# Fitting a minibinder along a strand of TBCC domain-containing protein 1

The surface this binder covers is a patch of beta strands bordered by loops and a short helical stretch. It belongs to the C-CAP/cofactor C-like domain of Xenopus laevis TBCC domain-containing protein 1, and it offers an exposed backbone edge flanked by greasy, polar and positively charged side chains.

Target sequence: PHTHRMVVMSQISKQTLAKSSKTLVDARVKIHRCSDCYIYLLSPLRSVTVEKCQNCTIILGPVQTVLHIQMCYNVKIIAVCQRLSLLSTTNCTFHILTPTRPLFYCGNQGAVLAPFHIRYSMLEDHMAQTGL

Starting binder, 76 residues: EFDIKKDAIKIADDQYIAFKGNGLILIQELKKGKKKGTIEEYIDLNSDISKEELEEILRDQFGDNFEKAKKVVFSH

Co-folded model of the target and the binder:
Amino acid sequence: PHTHRMVVMSQISKQTLAKSSKTLVDARVKIHRCSDCYIYLLSPLRSVTVEKCQNCTIILGPVQTVLHIQMCYNVKIIAVCQRLSLLSTTNCTFHILTPTRPLFYCGNQGAVLAPFHIRYSMLEDHMAQTGL
Amino acid sequence: EFDIKKDAIKIADDQYIAFKGNGLILIQELKKGKKKGTIEEYIDLNSDISKEELEEILRDQFGDNFEKAKKVVFSH
């Protein structure tokens, strides 16, 4: 048997959504087709995929494995992660702290890498939990 | 093809639970005014998730409707 838990946030628009509960710890997260949102997921996460989002700001707790962004337009991502992976992003800004080289696949235009500046009370503890 | 809402058990106006194979699917709709979207949580019941972890997820997802959700999930 395989242990996994997946949270899918779909087609969310025009709102601020924050989750920081222990129930997100070690979750695999997909944020899909969201627009004009602020999304805060302030828990240590296993992996995150952000796909087909536009005009969003997404702030994440540490991502243990891969933070993958694809087919996004005008999205800002703020996170600590083991690996950043980008495919077909347009005018996106990545405030990332990562120990590895970002992976730029094809189709990226106007990507900006910027310093990671966010703090929240559990950040250091969450980084320790994910080995980041 | 699986239609989550068609086979789901309604917990509240915007909250549903569905079972598919070994999967438990917890659904929250966001539908107030101009706000839209869904949050779905997929849990593999064959995983090593503890009863305590599952209850915490249900409490977080369903809030005031936790007891209804708990009954649905833990009844056989």
């Amino acid at each position: 048997p395989h242990t996994h838990r997946m949270v899918v946030m779909s087609q969310i628009s025009k709102q601020t959504l924050a989750k920081s509960s222990k129930t997100l710890v070690d979750a695999r997260v997909k944020i899909h087709r969201c627009s004009d949102c602020y999304i805060y997921l302030l828990s240590p996460l296993r992996s995150v995929t952000v796909e087909k989002c536009q005009n969003c700001t997404i702030i994440l707790g540490p991502v243990q494995t891969v933070l993958h962004i694809q087919m996004c337009y005008n999205v800002k991502i703020i996170a600590v992660c083991q690996r950043l992976s980008l495919l077909s992003t347009t005018n996106c800004t990545f405030h990332i702290l990562t120990p590895t080289r970002p992976l730029f696949y094809c189709g990226n235009q106007g990507a900006v890498l910027a310093p990671f500046h966010i703090r929240y009370s559990m950040l250091e503890d969450h980084m320790a939990q994910t080995g980041l | 093809e699986f239609d989550i809402k068609k086979d789901a058990i309604k917990i509240a106006d915007d909250q549903y639970i569905a079972f598919k194979g070994n999967g438990l699917i917890l659904i929250q709709e966001l539908k107030k005014g101009k706000k839209k979207g869904t949050i779905e949580e997929y849990i593999d019941l064959n995983s090593d998730i503890s009863k305590e972890e599952l209850e915490e997820i249900l409490r977080d997802q369903f809030g005031d409707n936790f007891e209804k959700a708990k009954k649905v999930v833990f009844s056989h």

The binder's fourth strand pairs with the target's backbone at M6, V8 and S10, while its first helix lies against target R5, K19, S21 and T23. From here on, residues belong to the binder unless marked as the target's. Each round changes the current lead, the best design so far. All structures and binding effects are computed estimates that experiments would have to confirm.

## The pairing strand and the helix beside it

Round 1. What happens with K to L at position 36, I to T at 39, Y to M at 42 and D to H at 44?

Prediction: The design scores far below the start and has no reliable pose. All these changes sit on the pairing strand, where I39 covered target M9 and L17, and Y42 covered target M6 and V8. Losing that greasy cover may matter, though no change is isolated.

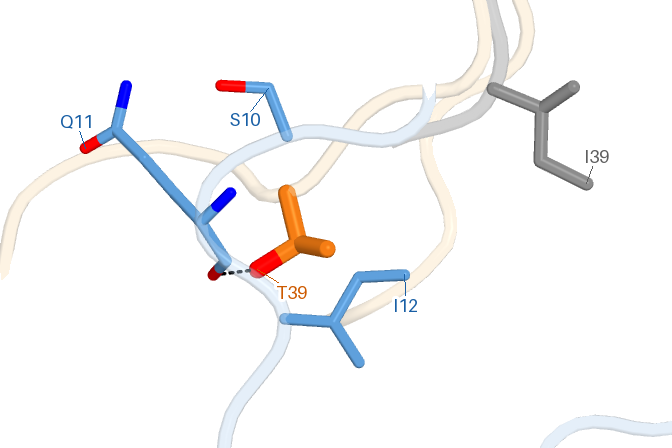
I to T at position 39 near target S10, Q11 and I12, with the old binder laid onto the new pose (old side chain gray, new orange, target blue). Dashes in these pictures mark polar contacts in a single prediction; the text follows the consensus of the predictions, so the two can differ.

Round 2. What about Q to N at position 15, G to K at 23 and E to V at 41?

Prediction: The modelled interface improves, and this design becomes the current lead. E41 formed a salt bridge with target R5 and touched target V7; V41 rests against target V7 and T23. Valine suits both a strand and those methyl-bearing neighbours. It is the likeliest contributor, since positions 15 and 23 make no steady contact, but all three changes carry forward together.

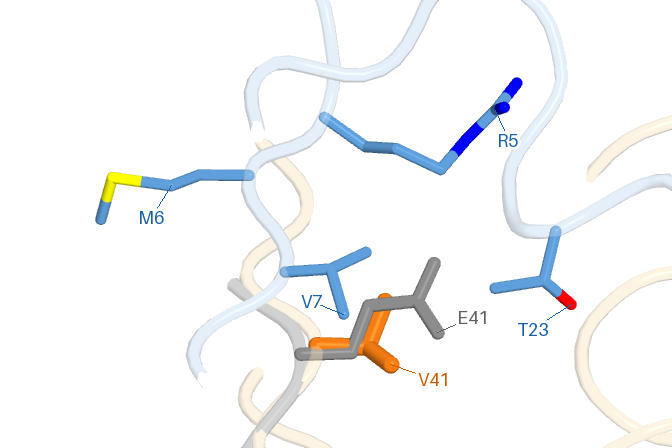
E to V at position 41, with target R5, V7 and T23.

Round 3. How does the lead respond to K to Y at position 35, V to G at 41 and D to W at 60?

Prediction: This set is predicted to destabilize the complex greatly, leaving the pose uncertain. Glycine removes the side chain that met target V7 and T23, and bulky tryptophan cannot reproduce D60's hydrogen bonds to target S21 and T23. Either loss could contribute.

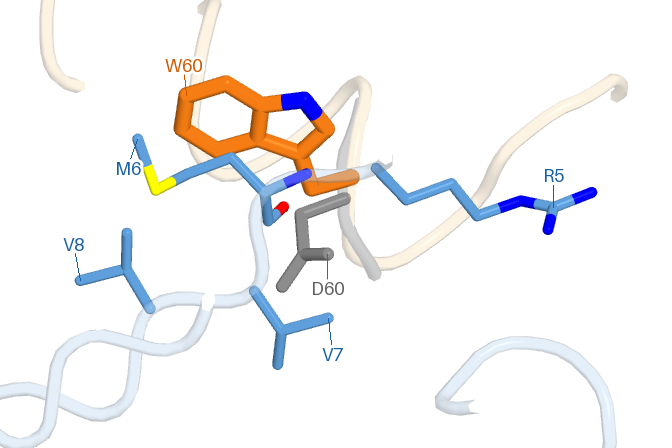
D to W at position 60 near target R5 through V8, with the old binder overlaid on the new pose.

Round 4. What follows from K to Y at position 35, G to Y at 37, T to V at 38 and I to Y at 57?

Prediction: The modelled interface deteriorates sharply, with no dependable placement of the binder. G37 sat close to target S10, Q11 and I12, and I57 leaned on target R5 and T23. Large rings may crowd these spots.

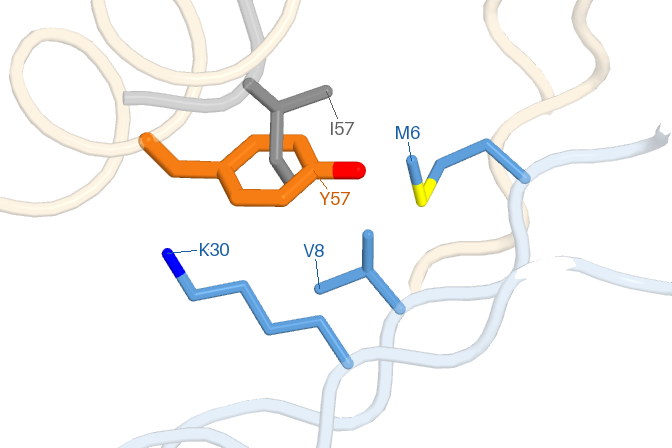
I to Y at position 57 near target M6, V8 and K30, with the old binder overlaid on the new pose.

## Side chains over target M6, V7 and V8

Round 5. What comes of T to S at position 38, V to E at 41 and Y to K at 42?

Prediction: The design scores below the lead. The backbone pairing survives, and E41 hydrogen-bonds to target T23, but position 41 leaves target V7 and K42 lacks tyrosine's packing against target M6 and V8. Helix residues E53 and I57 also lose target R5. Two charged side chains may cover this greasy patch poorly.

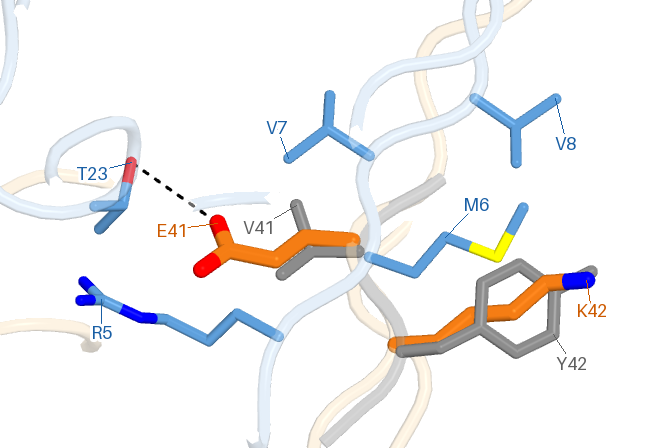
V to E at position 41 and Y to K at 42, with target M6, V7, V8 and T23.

Round 6. And F to I at position 2, N to L at 15, T to S at 38 and Y to I at 42?

Prediction: The design scores about level with the lead, which stays. S38 and I42 keep their backbone hydrogen bonds to target S10 and M6, bonds that need no particular side chain. The tyrosine's packing disappears, perhaps offset by a new backbone bond from D44 to target H4.

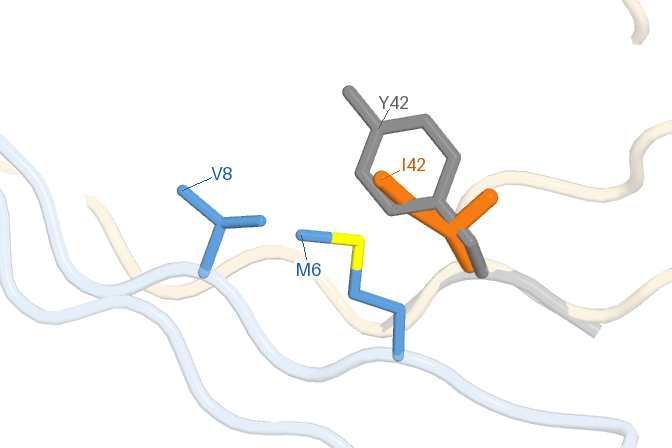
Y to I at position 42, with target M6 and V8.

Round 7. What is the effect of Q to K at position 28, T to S at 38 and V to E at 41?

Prediction: The modelled interface holds roughly steady. Here E41 keeps contact with target V7 and forms a salt bridge with target K19, which may make up for leaving target T23. S38 preserves the pairing, and K28 has no lasting contact.

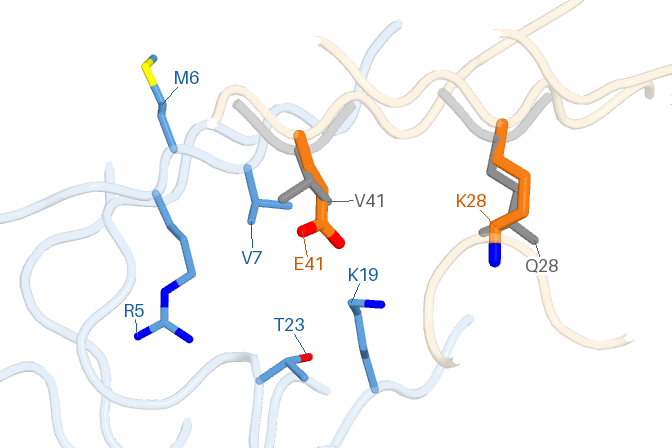
V to E at position 41 and Q to K at 28, with target V7, K19 and T23.

Round 8. How do L to T at position 30, E to M at 40 and Y to T at 42 fare?

Prediction: The complex is predicted to be about as stable as before. T30 still meets target I12. T42 keeps only its backbone bond, while M40 adds packing against target V8. Positions 40 and 42 face the same side of the strand, so methionine may replace some of the tyrosine's cover.

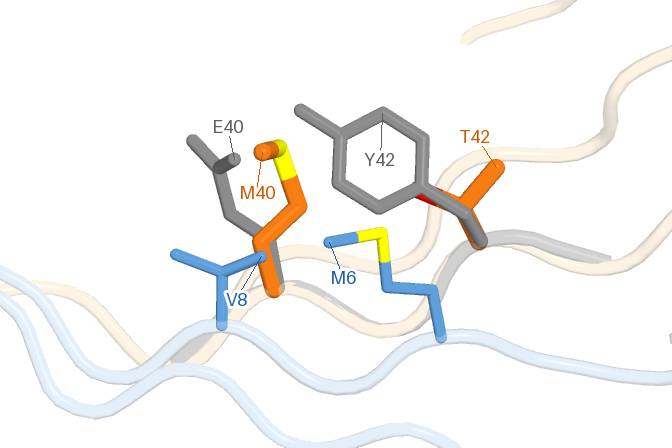
Y to T at position 42 and E to M at 40, with target M6 and V8.

Round 9. What about G to N at position 33, E to D at 40 and D to Y at 48?

Prediction: The design scores on a par with the lead. The shorter D40 retains the backbone bond to target V8. Loop residue Y48 reaches target H2 and K35 engages target K14 and Q15, but V41 slips off target V7. Gains and losses appear to cancel.

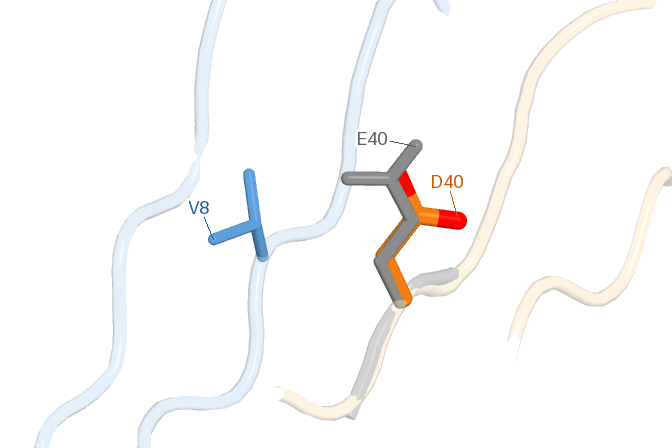
E to D at position 40, with target V8.

Round 10. What happens with G to L at position 37, E to I at 40, Y to F at 42 and D to Q at 60?

Prediction: The design scores far below the lead, and its pose cannot be trusted. As in round 4, a large side chain replaces G37; as in round 3, the aspartate that bonded to target S21 and T23 is gone. Both are suspects, but neither is tested alone.

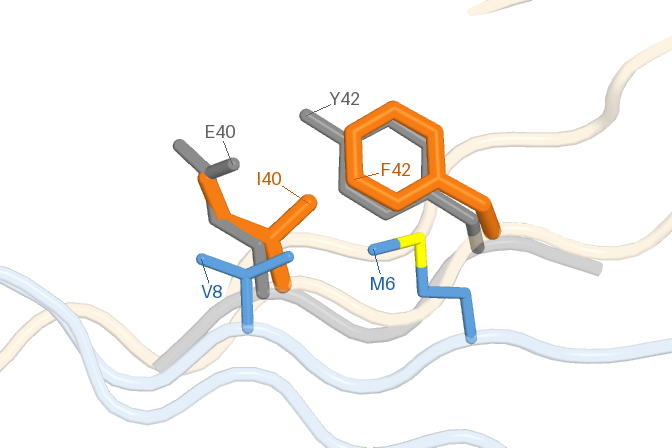
Y to F at position 42 and E to I at 40, with target M6 and V8.

Round 11. What results from I to W at position 39, E to L at 40 and Y to I at 42?

Prediction: These changes are predicted to destabilize the complex. Where I39 touched target M9, W39 spreads over target V7, M9, K19 and L24, and L40 adds packing against target V8. However, V41 loses target V7 and position 42 keeps only its backbone bond. Tryptophan may compete with its neighbours, so wider contact need not mean a better fit.

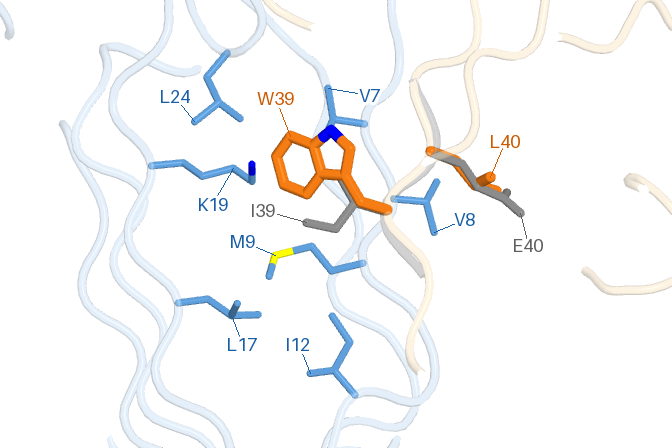
I to W at position 39 and E to L at 40, with target V7, V8, M9, K19 and L24.

Round 12. And I to T at position 25, T to V at 38, Y to I at 42 and K to E at 71?

Prediction: The design scores about the same as the lead. V38 and I42, both good strand formers, maintain the pairing. The tyrosine's packing goes, while D44, S47 and I49 gather around target H4, possibly compensating. Positions 25 and 71 stay off the interface.

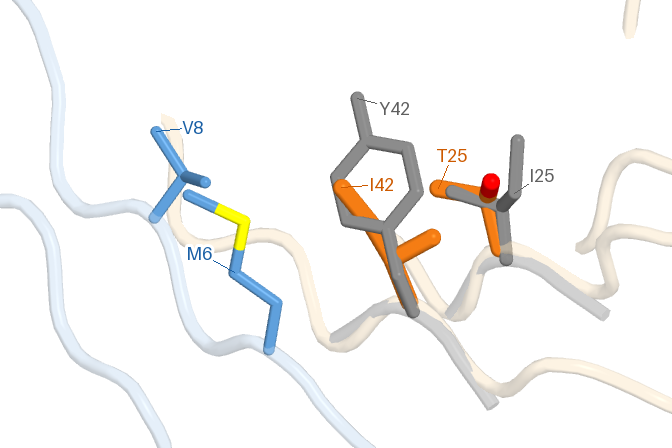
Y to I at position 42 and I to T at 25, with target M6 and V8.

## Along the strand and out to the loops

Round 13. How does the lead take K to Q at position 36, D to L at 44 and S to H at 47?

Prediction: Modelled stability is essentially unchanged. K36 only grazed target Q11, whereas Q36 makes backbone hydrogen bonds to target S13 and Q15. At the strand's other end, L44 loosens from target T3 and H47 has no steady partner. The added bonds bring no evident net benefit.

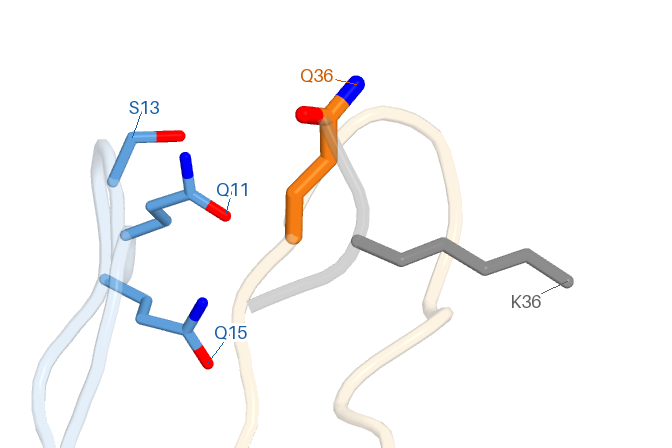
K to Q at position 36, with target Q11, S13 and Q15.

Round 14. What follows from V to E at position 41, Y to I at 42 and D to S at 48?

Prediction: The modelled interface deteriorates slightly. E41 gains a salt bridge to target R5 as E53 loses its own, so the arginine merely swaps partners. Meanwhile, positions 41 and 42 give up their packing, a plausible cost. S48 only brushes target H2.

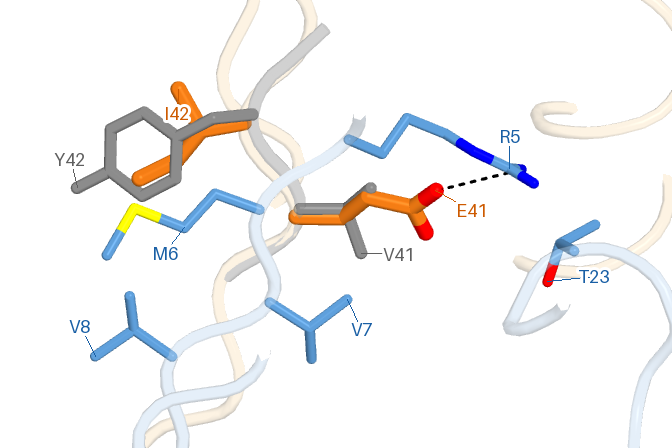
V to E at position 41 and Y to I at 42, with target R5 through V8 and T23.

Round 15. What about D to E at position 7, A to G at 8, D to N at 14 and K to I at 36?

Prediction: The design scores slightly above the lead and replaces it, with all four changes kept. Loop positions 7, 8 and 14 lack steady contacts, and I36 grazes target Q11 just as lysine did. Elsewhere, D60 gains a salt bridge to target K19. That may help, although the contacts do not show which change brings it about.

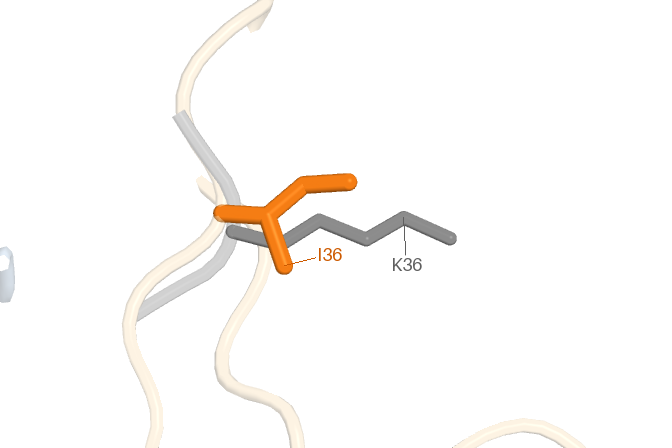
K to I at position 36, with no target residue close enough to draw.

Round 16. What comes of E to K at position 7, T to S at 38 and Y to I at 42?

Prediction: The design scores level with the new lead. Backbone pairing persists, and K7 remains off the interface. The tyrosine's packing and D60's salt bridge are among the losses, perhaps balanced by D48 and I49 settling against target P1 and T3.

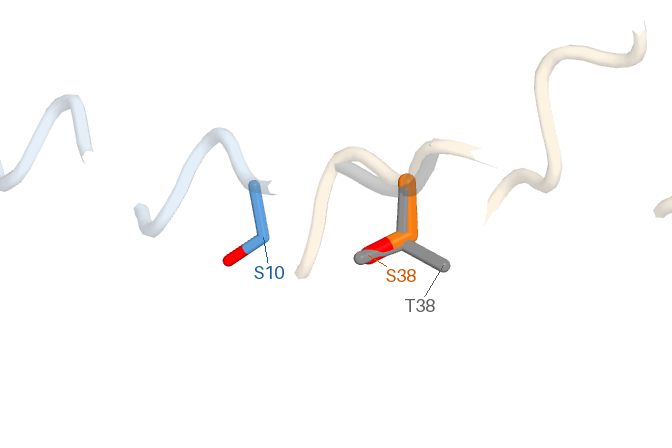
T to S at position 38, with target S10.

Round 17. How do T to S at position 38, V to M at 41 and Y to I at 42 fare?

Prediction: The modelled interface is neither clearly better nor worse. M41 leaves target T23 but still covers target V7, suggesting that another greasy side chain can serve here. S38 and I42 stay paired, and new contacts with target H4 may offset the missing ring and reduced helix contact.

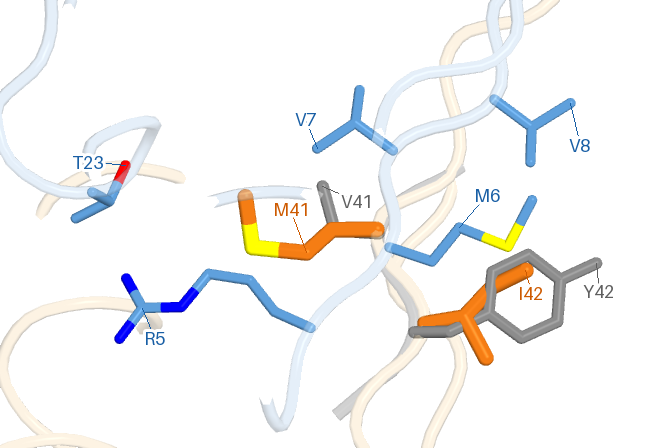
Y to I at position 42 and V to M at 41, with target M6, V7, V8 and T23.

Round 18. What happens with I to K at position 36, V to E at 41 and Q to M at 61?

Prediction: The combination is predicted to destabilize the complex. K36 gains backbone bonds to target S13 and Q15, and M61 makes no steady contact. As in round 14, E41 leaves target T23 and pairs with target R5 while E53 loses that bridge. Y42's packing against target M6 and D60's bond to target S21 also go, and these losses seem to outweigh the gains.

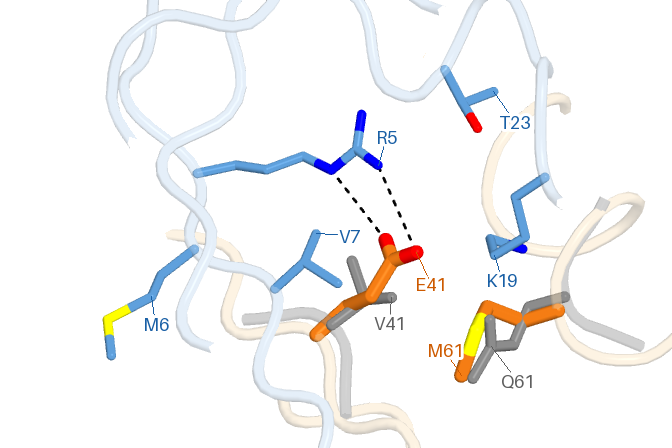
V to E at position 41 and Q to M at 61, with target R5, V7, K19 and T23.

Round 19. What is the effect of F to V at position 2, L to I at 58 and K to E at 71?

Prediction: These changes are predicted to stabilize the complex slightly, and all are kept. They sit in a loop, the first helix and the second helix, respectively. None steadily touches the target before or after, so the contacts do not explain the gain.

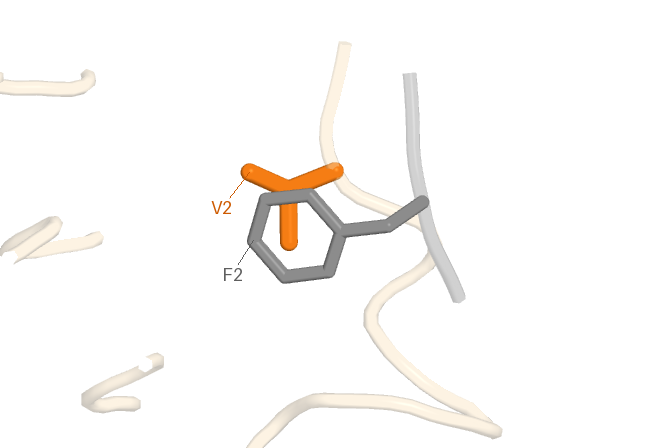
F to V at position 2, with no target residue close enough to draw.

## The whole interface

The best design is that of round 19, which also carries the changes from rounds 2 and 15. It scores far above the start, and its interface is predicted with confidence.

Final binder: EVDIKKEGIKIADNNYIAFKGNKLILIQELKKGKKIGTIEVYIDLNSDISKEELEEIIRDQFGDNFEKAKEVVFSH

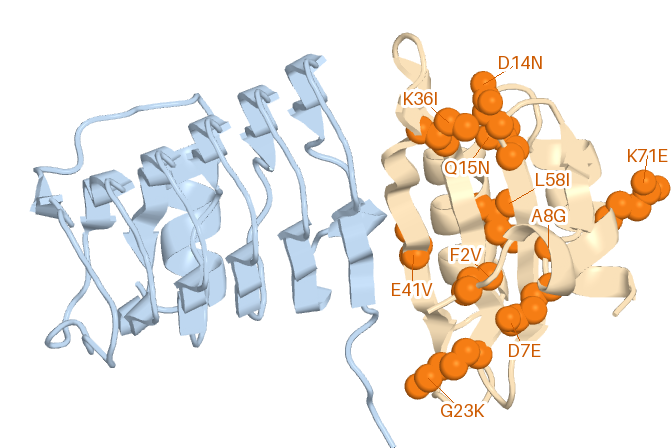
The final complex, with the target pale blue, the binder pale orange and side chains that differ from the start as orange spheres.

The predictions favor a strand whose positions 38, 40 and 42 pair with the backbone of target S10, V8 and M6. Their side chains can vary: threonine, serine or valine at 38, and an acid or methionine at 40. Tyrosine at 42 covers target M6 and V8, though isoleucine or threonine can break even alongside other contacts.

They also favor moderately sized greasy side chains: L30 on target I12, I39 on target M9 and L17, and V41 on target V7 and T23. The helix rests I57 against target R5 and T23 and answers the positive charges with acids, pairing E53, E56 and D60 with target R5, K22 and K19. D60 also hydrogen-bonds to target S21 and T23.

Because the changes come in groups, the cautions are inferences. The predictions disfavor designs with bulk at 37 or 57, threonine or tryptophan at 39, glycine at 41, lysine at 42, or a replacement for D60. Designs that return glutamate to position 41 at best break even, so a new salt bridge is worth weighing against the contacts it may displace.